The target is the preprotein translocase subunit SecB from Bacteroidales.

Target sequence: MKQAVFSLKNYSVVKVMLDLENIPPQCIFDLKIEPSGIYFQRERQYVLDLVFKASYKKENTDIEVINIKLKAVFSFGDMVQAGTIPPYFYANSIAIIFPYVRAFVSTITLQANVAPIMIPTLNVSLLEHELRRNTVLK

Starting binder: SKEVEKIEKELEKAMEKVLKIIEKLAKAKSKKEKRKLEKELIKANYELVKIMKRGFKLGDEFVDYFLKKAPKFYDEDSKLMKKYLN

All structures and binding effects described here are computed, and none has been measured.

With M81I, the binder may well bind the target less avidly. On binder helix 3, M81 lies against target M118 and P120, whereas isoleucine reaches only P120, and binder E38 also loses M118. The long, flexible methionine probably spans this nonpolar patch better than a branched side chain. The starting design remains the running best.

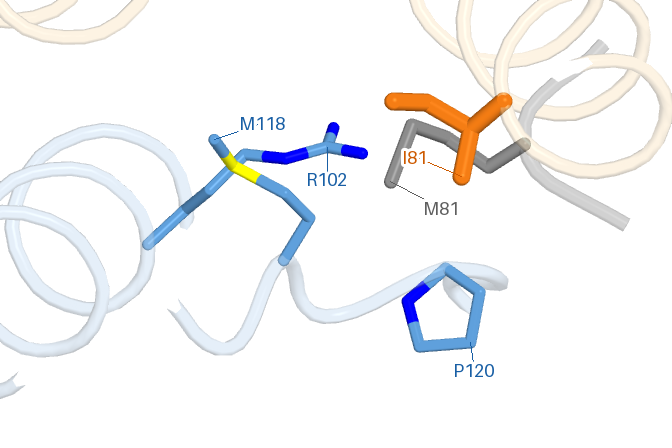
M81I beside target R102, M118 and P120, with the old side chain gray, the new one orange and target residues blue. The close-ups each come from a single predicted structure, whose polar contacts are dashed; the discussion ignores those that don't recur across predictions.

Bearing V49F and M52Y, the binder is predicted to bind more strongly. On helix 2, V49 meets target P99 and Y100; phenylalanine gives up P99 but adds L8, Y11, I96 and I97. Y52 keeps the methionine's partners, target I96 and P99, and binder N45, F56 and F66 gain contacts while I42 and D60 shed some. Either ring could be responsible, and both mutations enter the running best.

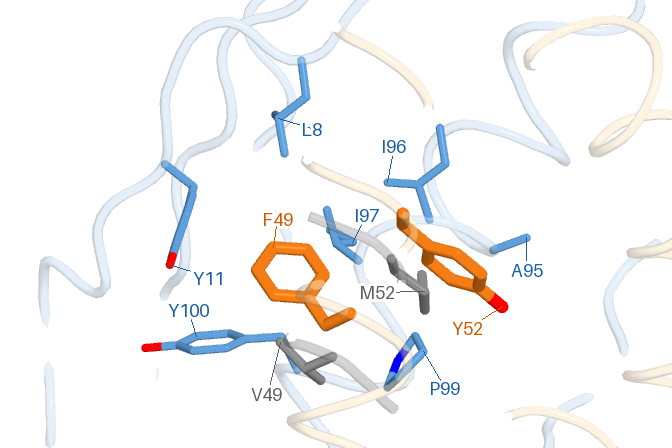
V49F and M52Y among target L8, Y11, I96, I97, P99 and Y100.

Next to the running best, the I42W and D77Q candidate is predicted to bind far worse. It cannot be placed reliably on the target, so its contacts are unknown. Tryptophan may be too bulky where I42 meets target S106, and neutral glutamine cannot reproduce the D77 salt bridge to target R102, but the two effects are not separated.

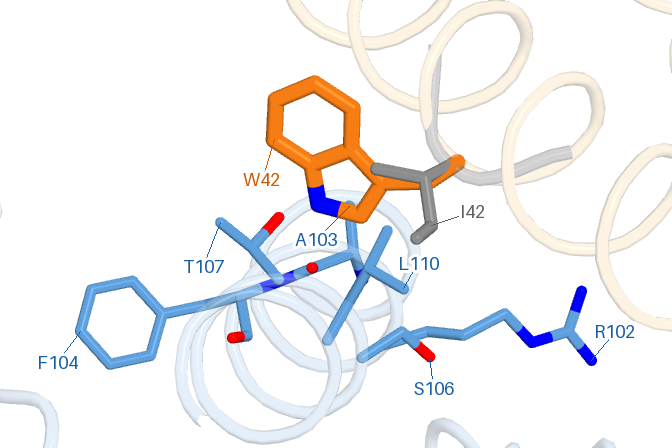
I42W, laid onto the earlier design's pose, near target A103, S106, T107 and L110.

With R35V and F49L, the binder is expected to bind far less avidly. V35 only grazes target L110, on which the arginine rests. L49 keeps target Y11 and Y100 but loses L8, I96 and I97, and binder F66 leaves target A95. Thinner hydrophobic contact at either site could outweigh the gains by binder K53 and F56.

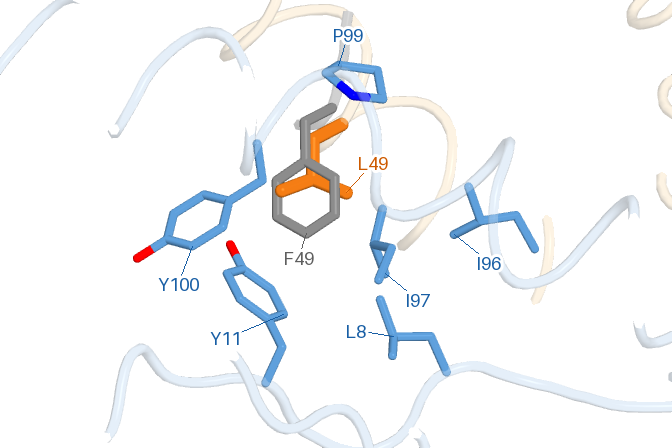
F49L with target L8, Y11, I96, I97 and Y100.

Bearing L67I and Y84R, the binder has a much lower predicted affinity and adopts a different pose. On helix 3, I67 settles against target F6 and Y88, where leucine only brushes Y88 and N92. R84 loses the tyrosine's faint contact with target M118 and finds no lasting partner. With the whole binder repositioned, neither mutation can be singled out.

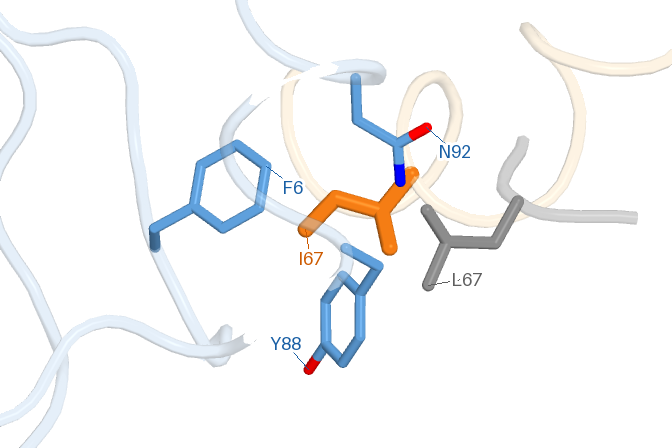
L67I near target F6, Y88 and N92.

Next to the running best, the Y52M candidate binds worse in the prediction. This reversion isolates position 52 and supports keeping tyrosine. Both side chains touch target I96 and P99, so the partners alone do not explain the difference; a rigid ring may cover them more snugly.

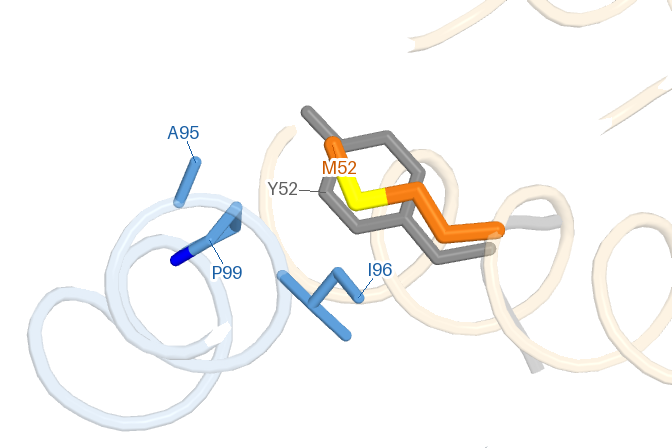
Y52M against target A95, I96 and P99.

With R54K and D77E, the binder may well bind much less avidly. Neither residue at 54 holds a stable target contact. E77 preserves the salt bridge to target R102 and adds M118, but the pose shifts, and binder E38 trades target P116 and M118 for L110. The longer acid may keep its charge pair at the cost of displacing the binder, although R54K could contribute.

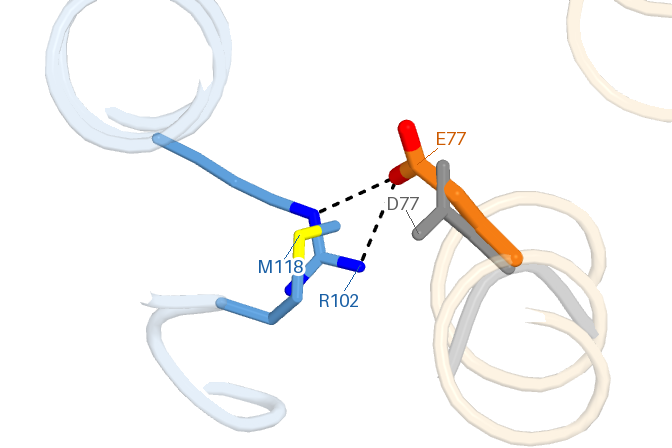
D77E with target R102 and M118, the old binder laid onto the new pose.

Bearing Y46F and D60P, the binder is predicted to bind with about unchanged strength. F46 stays against target Y100 and A103 but lacks the hydroxyl that hydrogen-bonds to T107. P60 gives up the aspartate's glancing contacts with target K2 and V5. These losses appear tolerable together, but neither mutation is carried forward.

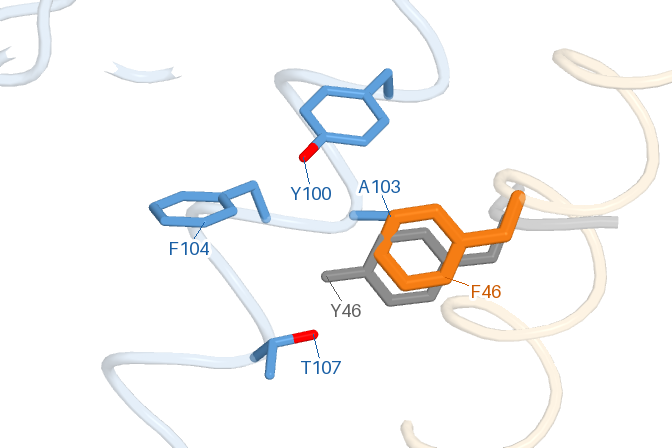
Y46F beside target Y100, A103, F104 and T107.

Next to the running best, the E38S and L58A candidate is computed to bind about equally well. S38 retains target P116 but not M118, and position 58 stays at the fringe of the target's N terminus. Binder R35 gains hydrogen bonds to the backbone of target L110 and V114, which may offset the loss. The running best stands.

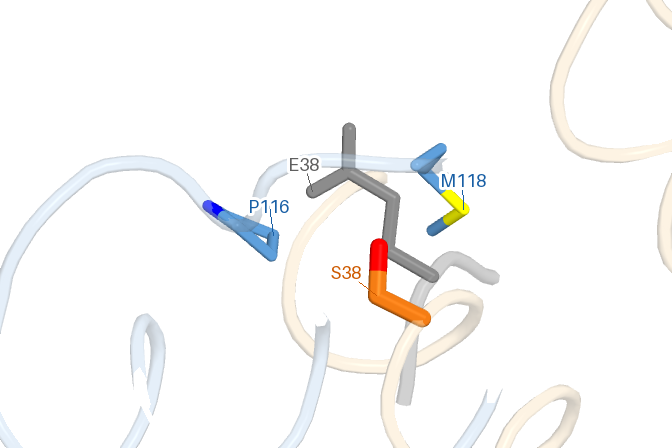
E38S beside target P116 and M118.

With Y46F alone, the binder may well bind much as before. The hydrogen bond to target T107 again disappears while the ring stays on Y100 and A103, and binder D60 gains a hydrogen bond to the backbone of target V5. The hydroxyl seems dispensable, but removing it brings no clear benefit, so Y46 stays.

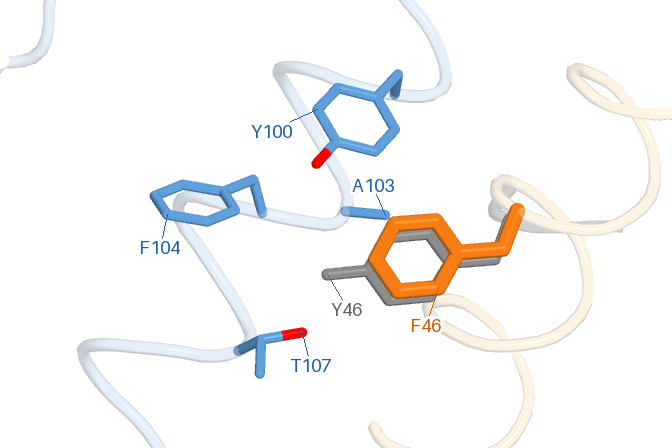
Y46F as a single mutation, with target Y100, A103 and T107.

Bearing F49L alone, the binder is predicted to bind far less strongly. Of the ring's partners, target L8, Y11, I96, I97 and Y100, leucine retains only Y100, and binder F66 again loses target A95. This mutation is therefore enough for a large loss without R35V, probably because leucine fits this hydrophobic surface poorly.

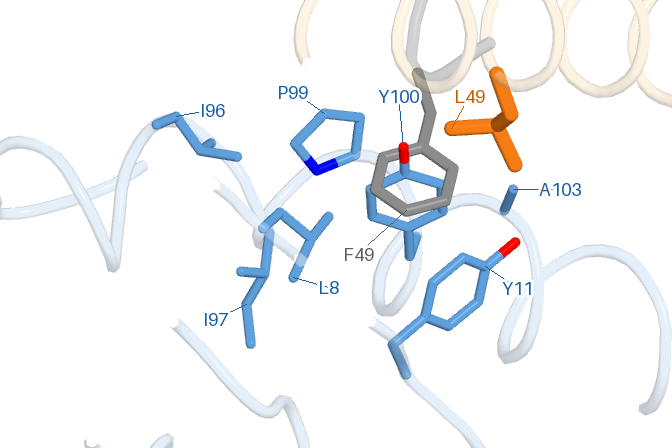
F49L among target L8, Y11, I96, I97, Y100 and A103.

Next to the running best, the R35A and Y74S candidate is expected to bind far worse, and no dependable arrangement of the complex emerges. In the running best, R35 leans on target L110, while Y74 touches target F98 and hydrogen-bonds to the backbone of A95. Serine is probably too short to do either job, though its share of the loss is not isolated.

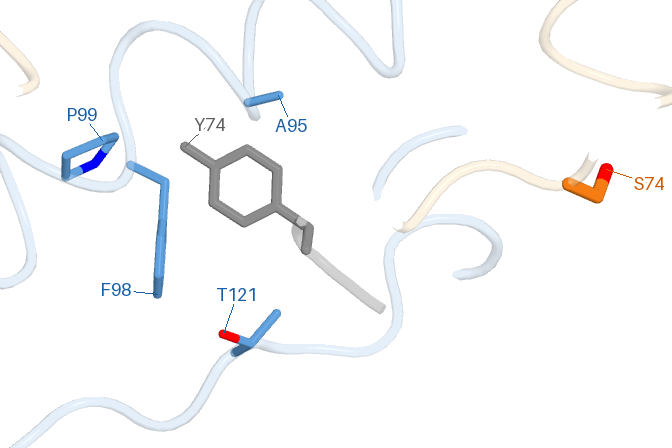
Y74S, laid onto the earlier design's pose, near target A95, F98, P99 and T121.

With I22E, the binder may well bind far less avidly. On helix 1, I22 hardly reaches target R102, whereas glutamate forms a salt bridge with it, and binder Y74 adds target V124. These gains do not explain the result. The charge may disturb the binder's own hydrophobic packing or compete with binder D77 for the same arginine.

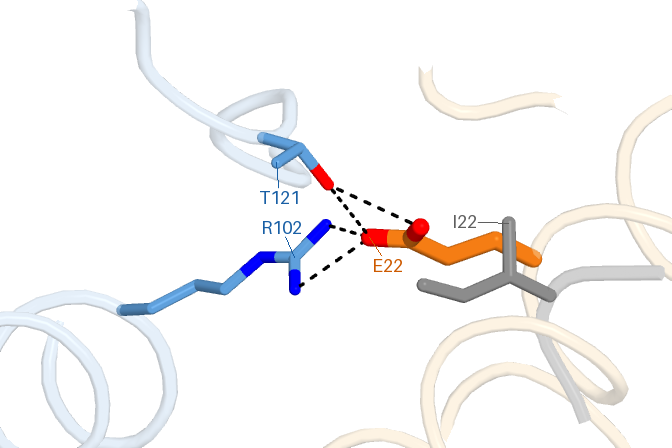
I22E near target R102 and T121.

Bearing D60L, the binder is modelled as binding less strongly. Leucine rests against target V5, where aspartate only skims K2 and V5, and binder Y52 gains target A95. The added nonpolar contact leaves the loss unexplained; perhaps a polar residue better suits this spot beside the target's N-terminal loop.

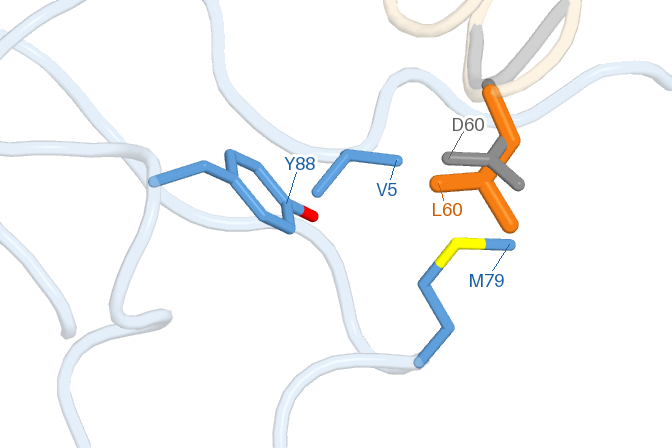
D60L with target V5, M79 and Y88, the old binder laid onto the new pose.

Next to the running best, the I42T and L58R candidate is predicted to bind about as well. Threonine turns the contact with target S106 into a hydrogen bond and also meets A103 and T107, so a small polar side chain appears acceptable here. R58, like leucine, only grazes target M1 and K2. Neither mutation is kept.

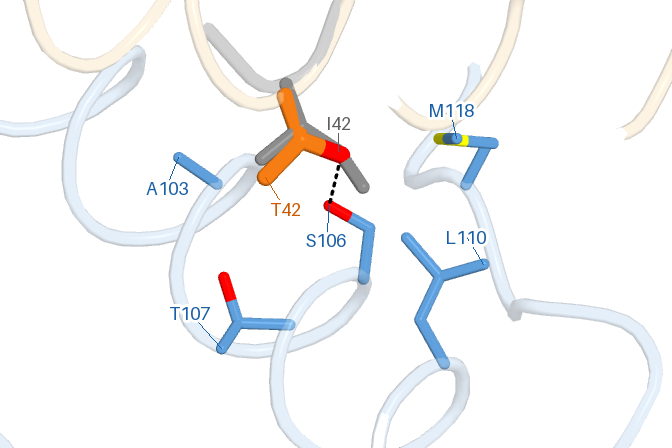
I42T among target A103, S106, T107 and L110.

With F66I, the binder is expected to bind much less avidly. The ring on helix 3 lies across target N92 and A95; isoleucine touches I96 instead, and binder L41 loses target M118. A broad, flat side chain probably covers this stretch of target helix in a way a branched one cannot.

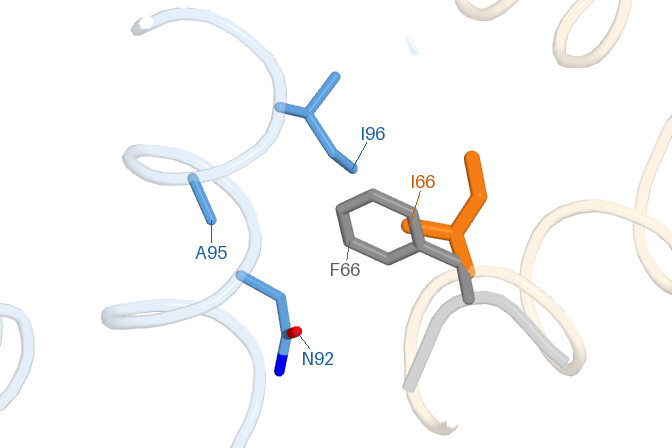
F66I against target N92, A95 and I96.

Bearing V63I, the binder shows essentially unchanged predicted strength. Valine has no persistent target partner, while the longer isoleucine reaches target F6, and binder D60 gains a hydrogen bond to the backbone of target V5. The extra contacts apparently add little, and V63 stays.

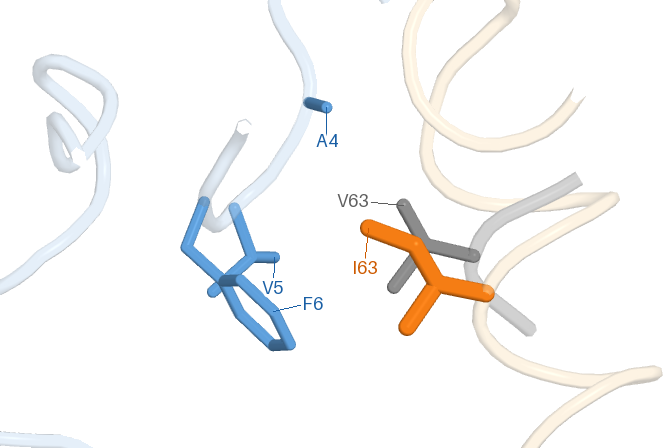
V63I beside target A4, V5 and F6.

Next to the running best, the F49V candidate is predicted to bind better. Valine gives up target L8, I96 and I97, keeps Y11 and Y100, and regains P99. Binder K53 now hydrogen-bonds to the backbone of target K9, and binder F56 and D60 reach target S7 and A4, although binder Y52 and F66 lose some contact. Since leucine fares far worse than phenylalanine, smaller size alone is no explanation. Valine's compact, beta-branched shape may let helix 2 settle against the target strand, while leucine offers neither that fit nor the ring's reach. F49V enters the running best.

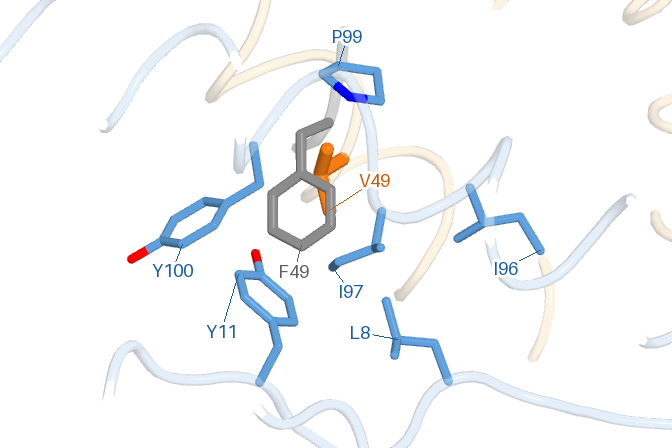
F49V among target L8, Y11, I96, I97, P99 and Y100.

With E38P, the binder may well bind about as before. Proline keeps the glutamate's contacts with target P116 and M118, suggesting that this site needs no negative charge. Binder R35 loses target L110 and binder D60 gains target K2. The mutation is not carried forward.

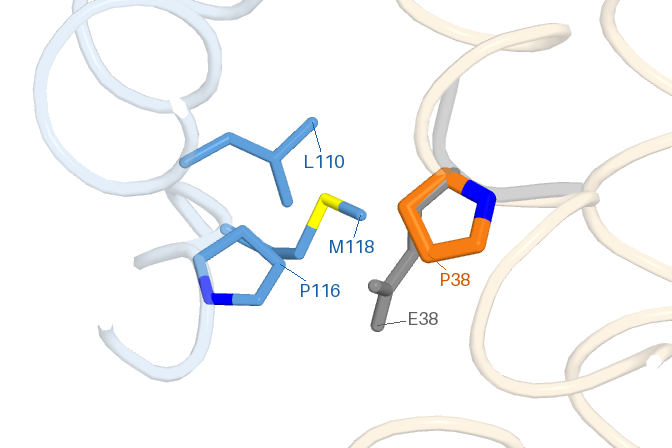
E38P near target L110, P116 and M118.

The best design overall is: SKEVEKIEKELEKAMEKVLKIIEKLAKAKSKKEKRKLEKELIKANYELVKIYKRGFKLGDEFVDYFLKKAPKFYDEDSKLMKKYLN

Because position 49 has returned to valine, it differs from the start only by M52Y. It is predicted to bind far better than the start, and its interface is modelled with confidence.

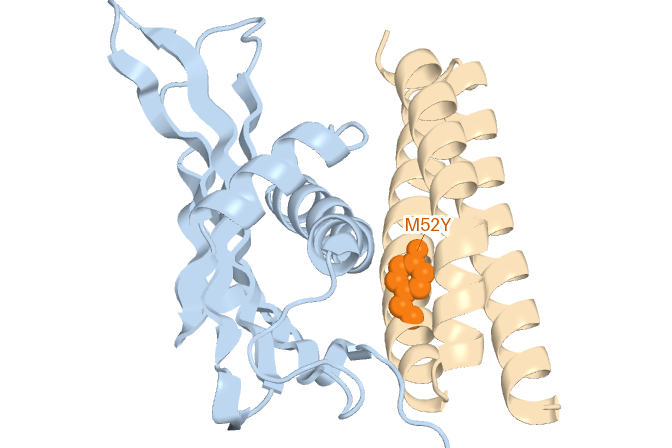
The whole final complex, with the target pale blue, the binder pale orange and the side chain changed by M52Y as orange spheres.

The predictions favor a binder whose helices 2 and 3 cover the largely hydrophobic target surface around A95, I96, P99 and Y100. On the binder, they favor tyrosine at 52 against target I96, valine at 49 ahead of phenylalanine and well ahead of leucine, phenylalanine at 66 beside target N92, and methionine at 81 against target P120. Binder Y74, hydrogen-bonded to the backbone of target A95, and binder D77, paired with target R102, also look worth keeping, though that evidence comes from double mutations. Binder K53, F56 and D60 extend the interface along the target's N-terminal loop and strand.

There is more latitude at binder 38, 58 and 63, while 46 accepts tyrosine or phenylalanine and 42 appears to accept threonine. The predictions disfavor leucine at 49 or 60, isoleucine at 66 or 81, and glutamate at 22; tryptophan at 42 and the L67I and Y84R pair are also suspect. Overall, they appear to favor side chains whose shape fits the site over those that merely add a contact or a salt bridge.